Side-chain substitutions in a minibinder against an anti-sigma factor antagonist

The site on this anti-sigma factor antagonist posed a mixed chemical problem. Its helices displayed leucine, isoleucine, methionine and valine beside serines and charged groups, while neighbouring loops added a tyrosine and acidic residues. A binder had to cover the greasy surface without stripping water from polar groups and leaving them unpaired. The structures and binding effects below, however reasonable they look, were computed rather than measured.

Target sequence: MTDPSDETIAVGRSLVARGSGEMDYVTEPVFGPQFKVLIARADRFVVLDPSAVSFCDSAGLSVLLGGGRQADASGAVLVLACVPEPLRRILEMTGADQVLRVFDTVTDAEAVFGG

Starting minibinder, 94 residues: SPKDKAGKKQIEDFRNHAKDYGNERLTAKYGLFALQTMVNSGFVKENAIELVKLVLKEISEETKKEVKKEMIEILESSKYEERKEVIEEVKKSN

Structure prediction before any mutation:
Amino acid sequence: MTDPSDETIAVGRSLVARGSGEMDYVTEPVFGPQFKVLIARADRFVVLDPSAVSFCDSAGLSVLLGGGRQADASGAVLVLACVPEPLRRILEMTGADQVLRVFDTVTDAEAVFGG
Amino acid sequence: SPKDKAGKKQIEDFRNHAKDYGNERLTAKYGLFALQTMVNSGFVKENAIELVKLVLKEISEETKKEVKKEMIEILESSKYEERKEVIEEVKKSN
């Protein structure tokens, strides 16, 4: 059933997860494998809500890009919603927002993919 | 060392994601972000040189000129003396 170590999981049309704190080389060994498990459980669609993320380096970005590739390989899609300014700037600077679709809100993402 | 492990991880991450982009300019932007991460956190000279070479290998000669300039700008922002040898490697890479 649901993994009790996950923060938020919705099964079915969409799966919403929240990220917080630093996404970097130090934290990646913990959240990276957790994120891979989350993506593997998704049926069609995963929304990551990183609104509480305060910092992201190239290791953190690698987890997001890898998650997108993993979802794509299984016929699902990973999107982002509620992206905070520090992460949004990184996505724009690196062009990752052209690889991962970004929505203002989870509701907007669900309106496109949930329905 | 922690810096060495971090640098090797950044190199491996670049290798894993270089294929994700259908656009060499976007691939280069990701590589430059990885280099900036190294500069901000401290780096082992050999790891920075390896990353620079990998990024330049993935892009056309036309794109290399602009990317090399950006690499030098990133490296010159570093307080670490090792940046000088990496800058020289950038200048002589083809």

The starting binder met the target with two helices. On the first, A6 and K9 lay against target Y25, K9 formed a salt bridge with target E28, D13 and H17 met target S62, D20 paired with target R69, and Y21 covered target L65 and V99. On the second, L26 and K29 sat around target T94 and G95, Y30 rested on target L61 and L65, and T37 met target D57 and S58. Binder F33 lay among target D57, S58, L61, I90, M93 and T94. Each mutant was made from, and compared with, the best design up to that point, called the current lead.

Introduced into the starting design, Y30R produced no net change in predicted binding. The tyrosine on the second helix had lain against target L61 and L65, whereas the arginine only grazed L65 and T94. Binder H17 also lost its hydrogen bonding to target S62, while binder T37 and S41 picked up contact with target S58 and Y25, respectively. The gains and losses may have cancelled, and the starting design remained the current lead.

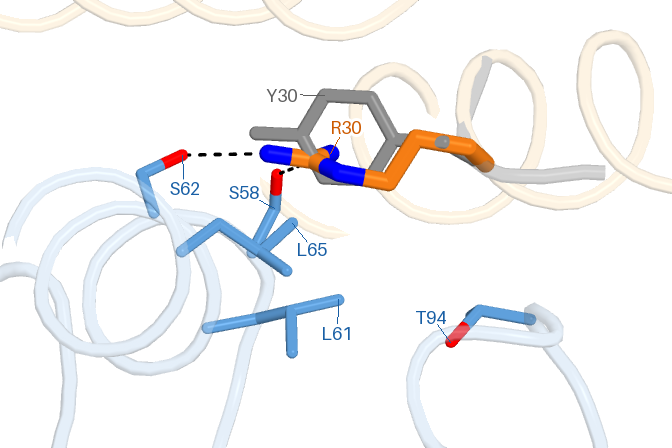
Y30R near target L61, L65 and T94, with the old side chain in gray, the new one in orange and target residues in blue. Throughout, dashed lines are the polar contacts of just the one model drawn; the text follows the consensus of the predictions, so the two can differ.

S41Y strengthened predicted binding. The serine, further along the second helix, had made no lasting contact with the target. Tyrosine reached far enough to lie against target Y25 and hydrogen-bond to target D57. It probably suited this spot because the loops offered an aromatic ring and a carboxylate close together, giving both its ring and its hydroxyl a partner. S41Y was carried forward.

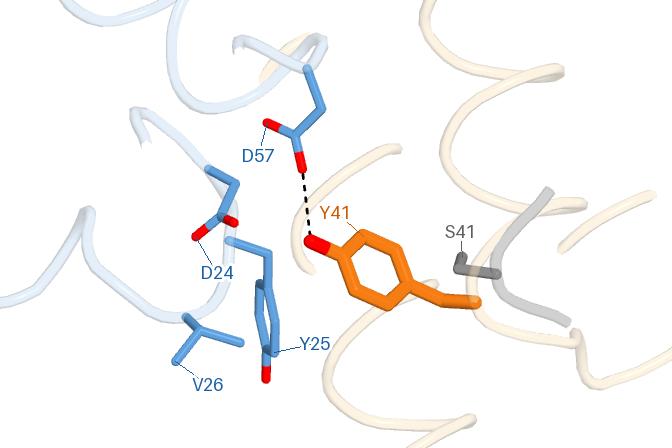
S41Y beside target D24, Y25, V26 and D57.

The computed result for A34L was weaker binding. Alanine on the second helix had only brushed target S58, and leucine did no more. Meanwhile binder T37 lost its contact with target D57 and its hydrogen bond to the S58 backbone, and binder Y41 came away from target Y25. New contacts elsewhere, including a hydrogen bond from binder K29 to the backbone of target E92, did not compensate. The extra bulk seemed to have pushed this stretch of helix off the target, and alanine stayed.

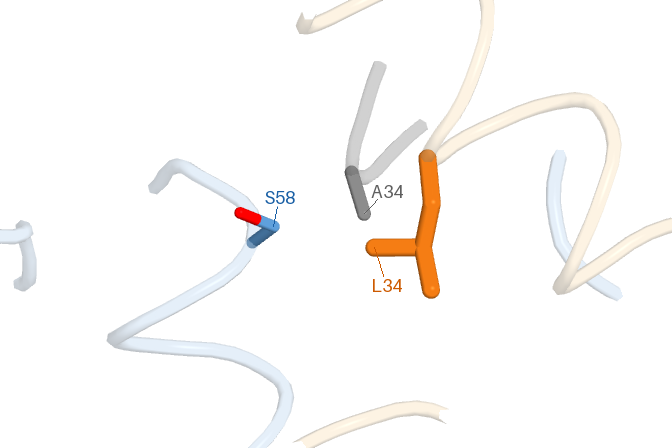
A34L next to target S58.

When D20I was applied, binding was expected to persist unchanged. The aspartate on the first helix had both touched target R69 and formed a salt bridge with it, and isoleucine kept the contact without the charge. The ion pair was apparently worth little on balance, as is common where water competes for both charges. The substitution was not kept.

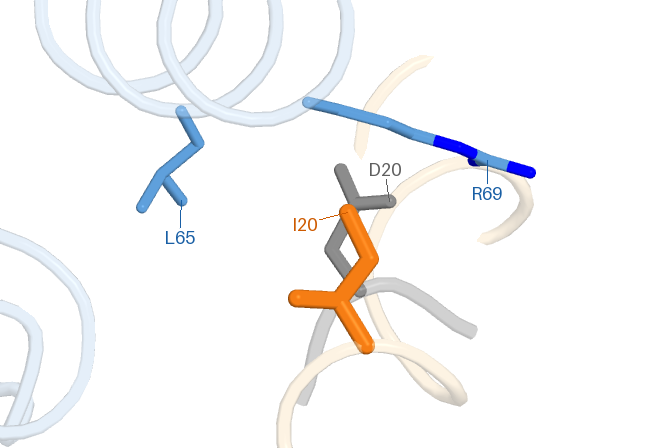
D20I with target L65 and R69.

A34Y seemed to leave predicted affinity far lower. Where alanine had sat just within reach of target S58, tyrosine gave a complex that could not be modelled reliably, so there were no new contacts to read. Together with A34L, this suggested a shortage of room, with the larger side chain costing more. A residue that hardly touches the target does not necessarily mark a cavity waiting to be filled.

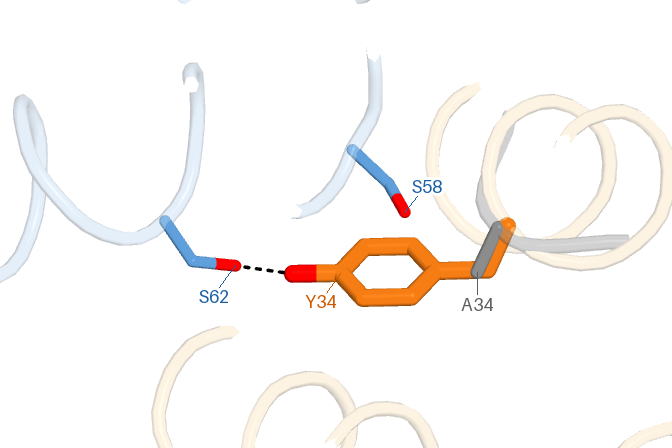
A34Y with target S58 and S62.

The K9Y+Q10S mutant was set against the current lead, and its predicted binding was far inferior. On the first helix, K9 had leaned on target Y25 and paired with target E28, while Q10 had hydrogen-bonded to target S58. The mutant had no dependable bound arrangement. It removed a positive charge and shortened a hydrogen-bonding side chain at once, so this comparison alone could not divide the blame.

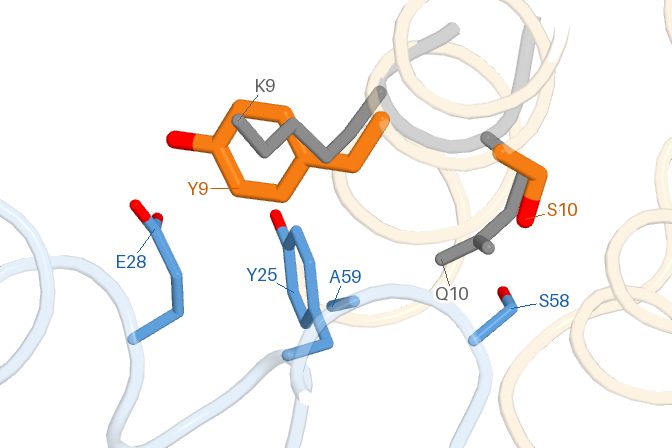
K9Y+Q10S laid onto the earlier design's pose, with target Y25, E28, S58 and A59.

Introduced into the current lead, D13H produced a large loss in predicted binding. The aspartate on the first helix had fitted against target S62, and with histidine the placement of the binder became uncertain. An imidazole ring is bulkier than a carboxylate and lacks its negative charge, and either difference could have mattered next to this small polar residue.

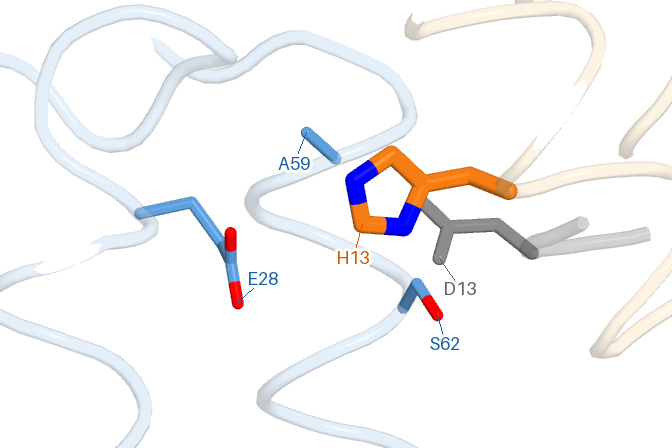
D13H near target E28, A59 and S62.

K9F greatly weakened modelled binding. Lysine had offered its hydrocarbon stem to target Y25 and its charged tip to target E28. Phenylalanine could in principle have stacked on the tyrosine, but it had no charge to offer the glutamate, and no convincing complex emerged. Either the missing charge or the rigid ring might have been responsible.

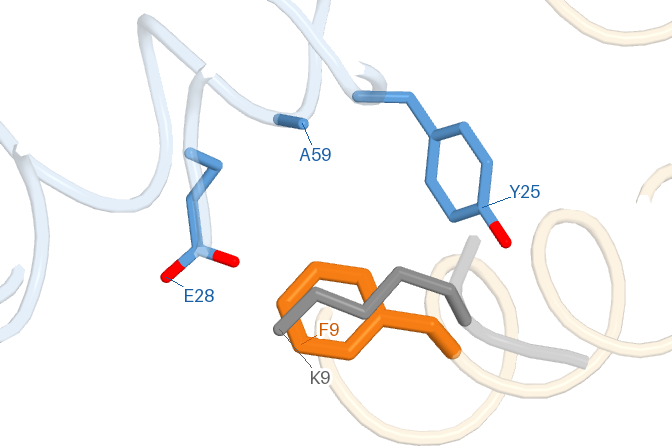
K9F laid onto the earlier design's pose, with target Y25, E28 and A59.

Much weaker binding was computed for K9L. Again no trustworthy arrangement replaced the lysine's contacts with target Y25 and E28. Since leucine is smaller than phenylalanine and has no ring, aromatic bulk alone was an unlikely explanation. The shared problem was more plausibly the loss of a long, flexible, positive side chain beside an acidic residue.

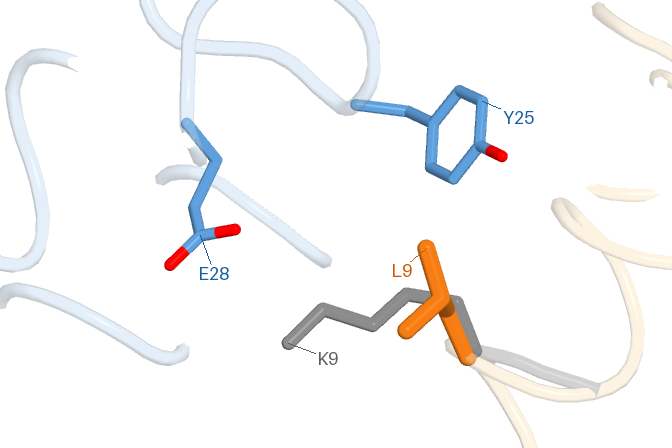
K9L superimposed on the earlier design's pose, with target Y25 and E28.

With Y30S applied, binding was expected to weaken sharply. The tyrosine had covered target L61 and L65, and the serine mutant found no well-defined position on the target. Arginine had been tolerated here with little direct contact, so the ring itself was evidently dispensable. A reading that fitted both results was that position 30 needed a large side chain, perhaps to fill space or support its neighbours.

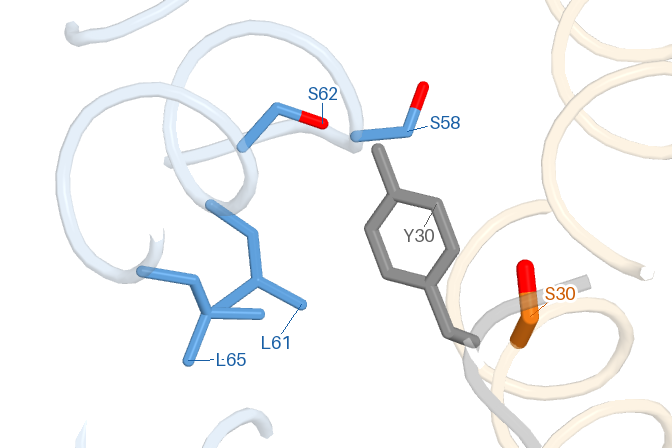
Y30S facing target S58, L61, S62 and L65.

K9Y on its own appeared to leave computed affinity much lower. It removed the lysine that had spanned target Y25 and E28, and the resulting complex was too uncertain to interpret. K9Y was therefore enough to account for a loss like that of K9Y+Q10S, although the effect of Q10S remained unknown. A hydroxyl on the ring apparently could not stand in for the amine.

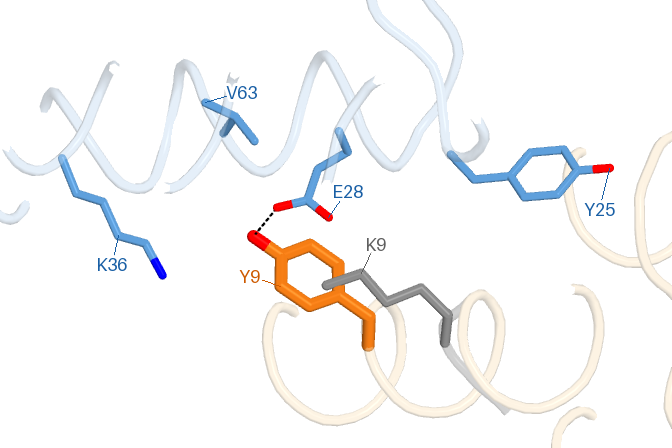
K9Y with target Y25, E28, K36 and V63.

Compared with the current lead, the T37R mutant was far inferior in predicted binding. Threonine on the second helix had nestled against target D57 and hydrogen-bonded to both the backbone and the side chain of target S58. Arginine yielded no reliable binding geometry. Such short-range bonds need a close approach, and a long side chain probably could not fit there, despite the attractive negative charge of D57.

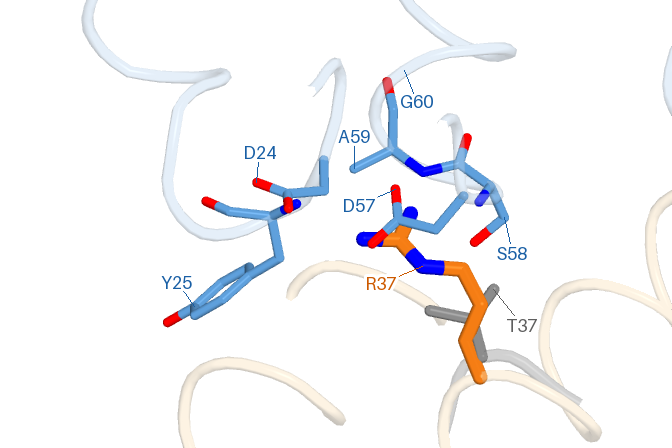
T37R laid onto the earlier design's pose, with target Y25, D57, S58 and A59.

Placed in the current lead, D13T produced a large drop in modelled binding. The aspartate's contact with target S62 gave way to a complex with no settled structure. Threonine is close to aspartate in size, so bulk could not easily explain both this result and D13H. The carboxylate itself may have mattered, though the contacts did not show why. The current lead still carried only S41Y.

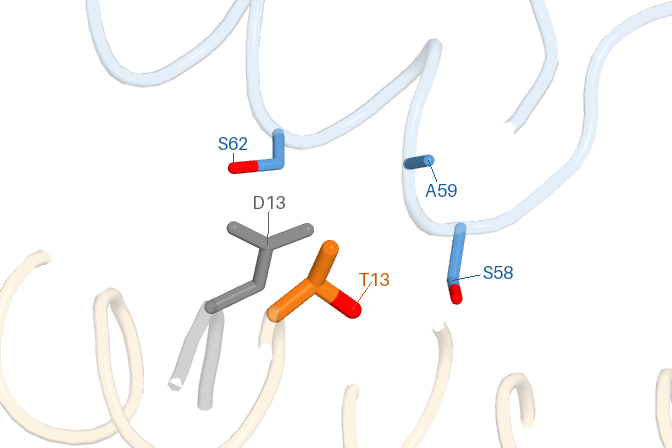
D13T beside target S58, A59 and S62.

L26H strengthened predicted binding. In the current lead, this leucine on the second helix had rested only on target G95, whereas histidine touched both T94 and G95. Binder Y21 also gained contact with those residues, and the backbone of binder N16 hydrogen-bonded to target R69. In exchange, binder H17 lost a hydrogen bond to target S62, and binder D20 and K29 lost their packing against target R69 and T94. The benefit may have come from a better overall seating near the target's G95 loop, and L26H was carried forward.

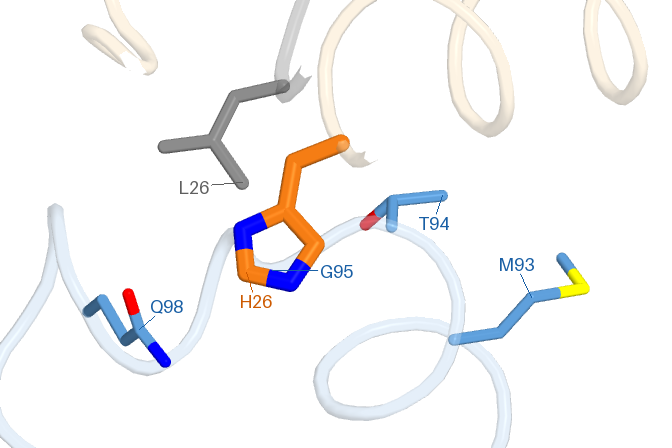
L26H near target M93, T94, G95 and Q98.

The computed result for K5F was tighter binding. This lysine, early in the first helix, had only skimmed target Y25, while phenylalanine settled against it, and binder A6 lost its own contact with that ring. Unlike K9, K5 had no salt bridge with the target to give up, which plausibly explained why the same substitution fared so differently one helical turn away. K5F joined the current lead.

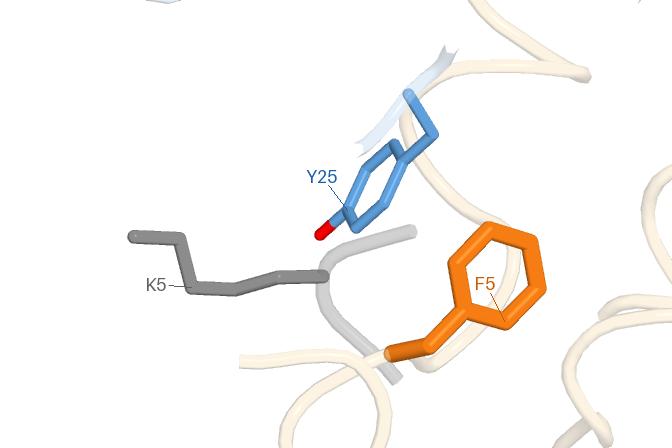
K5F at target Y25, with the old binder laid onto the new pose.

When H17V+H26L was applied, binding was expected to strengthen. On the first helix, valine kept the histidine's contacts with target S62 and L65 but dropped the hydrogen bond it had by then been making to target R69. Position 26 returned to leucine, which now lay among target L65, T94, A96 and V99, where histidine had touched T94 and G95. Binder Y21 gained a hydrogen bond to the backbone of target L65, and binder K9 recovered its salt bridge with target E28 while leaving Y25. At target R69, binder D20 traded its salt bridge for packing and binder N16 lost its hydrogen bond.

The two aliphatic side chains may have formed a better hydrophobic cluster around target L65. Neither was tested alone in this background, so the credit belonged to the pair, and both were kept. Histidine had earlier outranked leucine at position 26, a reminder that a residue has to be judged alongside its neighbours.

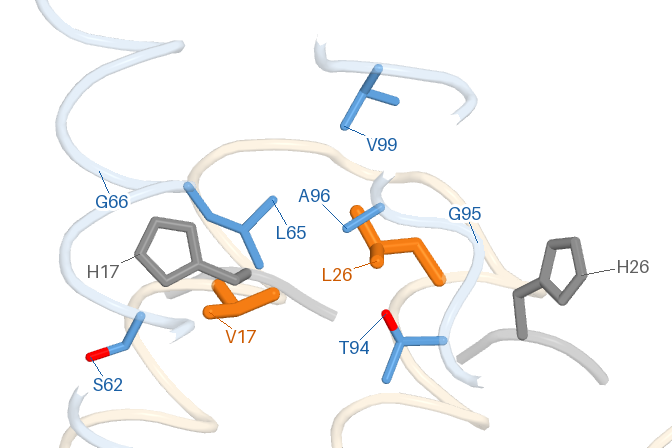
H17V+H26L with target S62, L65, T94, A96 and V99.

V17M+F33Y seemed to leave predicted affinity far lower. Valine had sat against target S62 and L65, but methionine scarcely reached L65. Tyrosine at position 33 kept the phenylalanine's contacts with target D57, S58, I90 and M93 and added a hydrogen bond to the backbone of target C56, yet it lost L61 and T94. Binder K9 and Y30 also lost packing against target E28 and S62. Satisfying the hydroxyl may have drawn the ring out of its hydrophobic seat, or methionine may have fitted poorly. The effects could not be separated, and neither substitution was kept.

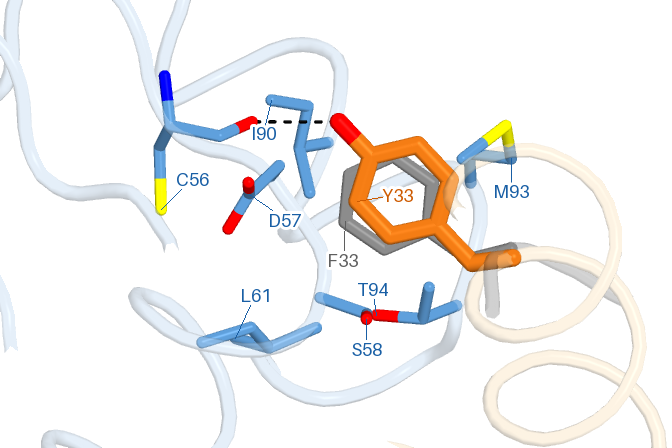
F33Y among target C56, D57, L61, I90, M93 and T94.

The D20W mutant was set against the current lead, and its predicted binding was indistinguishable. Aspartate had touched only target R69, while tryptophan spread over L65, G66 and R69. However, binder V17 lost contact with target S62, and binder Y21 with target R69, so the indole may have gained surface at its neighbours' expense. As with D20I, a very different side chain made little difference, and aspartate stayed.

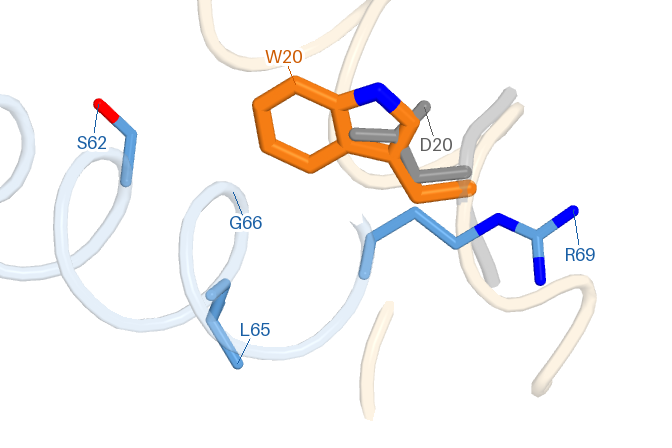
D20W with target S62, L65, G66 and R69.

The best design of the series was K5F+H17V+S41Y relative to the start, with position 26 back at leucine. Its predicted binding was far better than that of the starting design, and its interface was modelled with confidence.

Final sequence: SPKDFAGKKQIEDFRNVAKDYGNERLTAKYGLFALQTMVNYGFVKENAIELVKLVLKEISEETKKEVKKEMIEILESSKYEERKEVIEEVKKSN

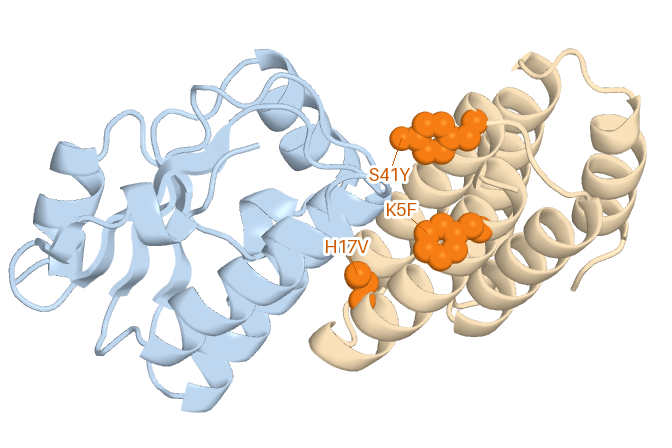
The whole final complex, with the target in pale blue, the binder in pale orange and the side chains that differ from the start as orange spheres.

Taken together, the predictions favored aromatic side chains around target Y25, supplied by binder F5 and Y41, with the Y41 hydroxyl bonded to target D57. They favored hydrophobic cover around target L65 from binder V17, Y21 and L26, with V17 and L26 supported as a pair. Binder F33 occupied the patch formed by target L61, I90, M93 and T94, and position 30 appeared to need a large side chain. Between these regions the preference was for specific polar residues on the binder: lysine at 9 facing target E28, aspartate at 13 against target S62, and threonine at 37, which along with Q10 hydrogen-bonded to target S58.

The predictions disfavored aromatic or aliphatic replacements for binder K9, histidine or threonine at 13, serine at 30, added bulk at 34, arginine at 37, and the V17M+F33Y combination. Position 20 tolerated hydrophobic residues but gained nothing from them. Larger side chains were favored where they reached open target surface and left the close-fitting polar center in place.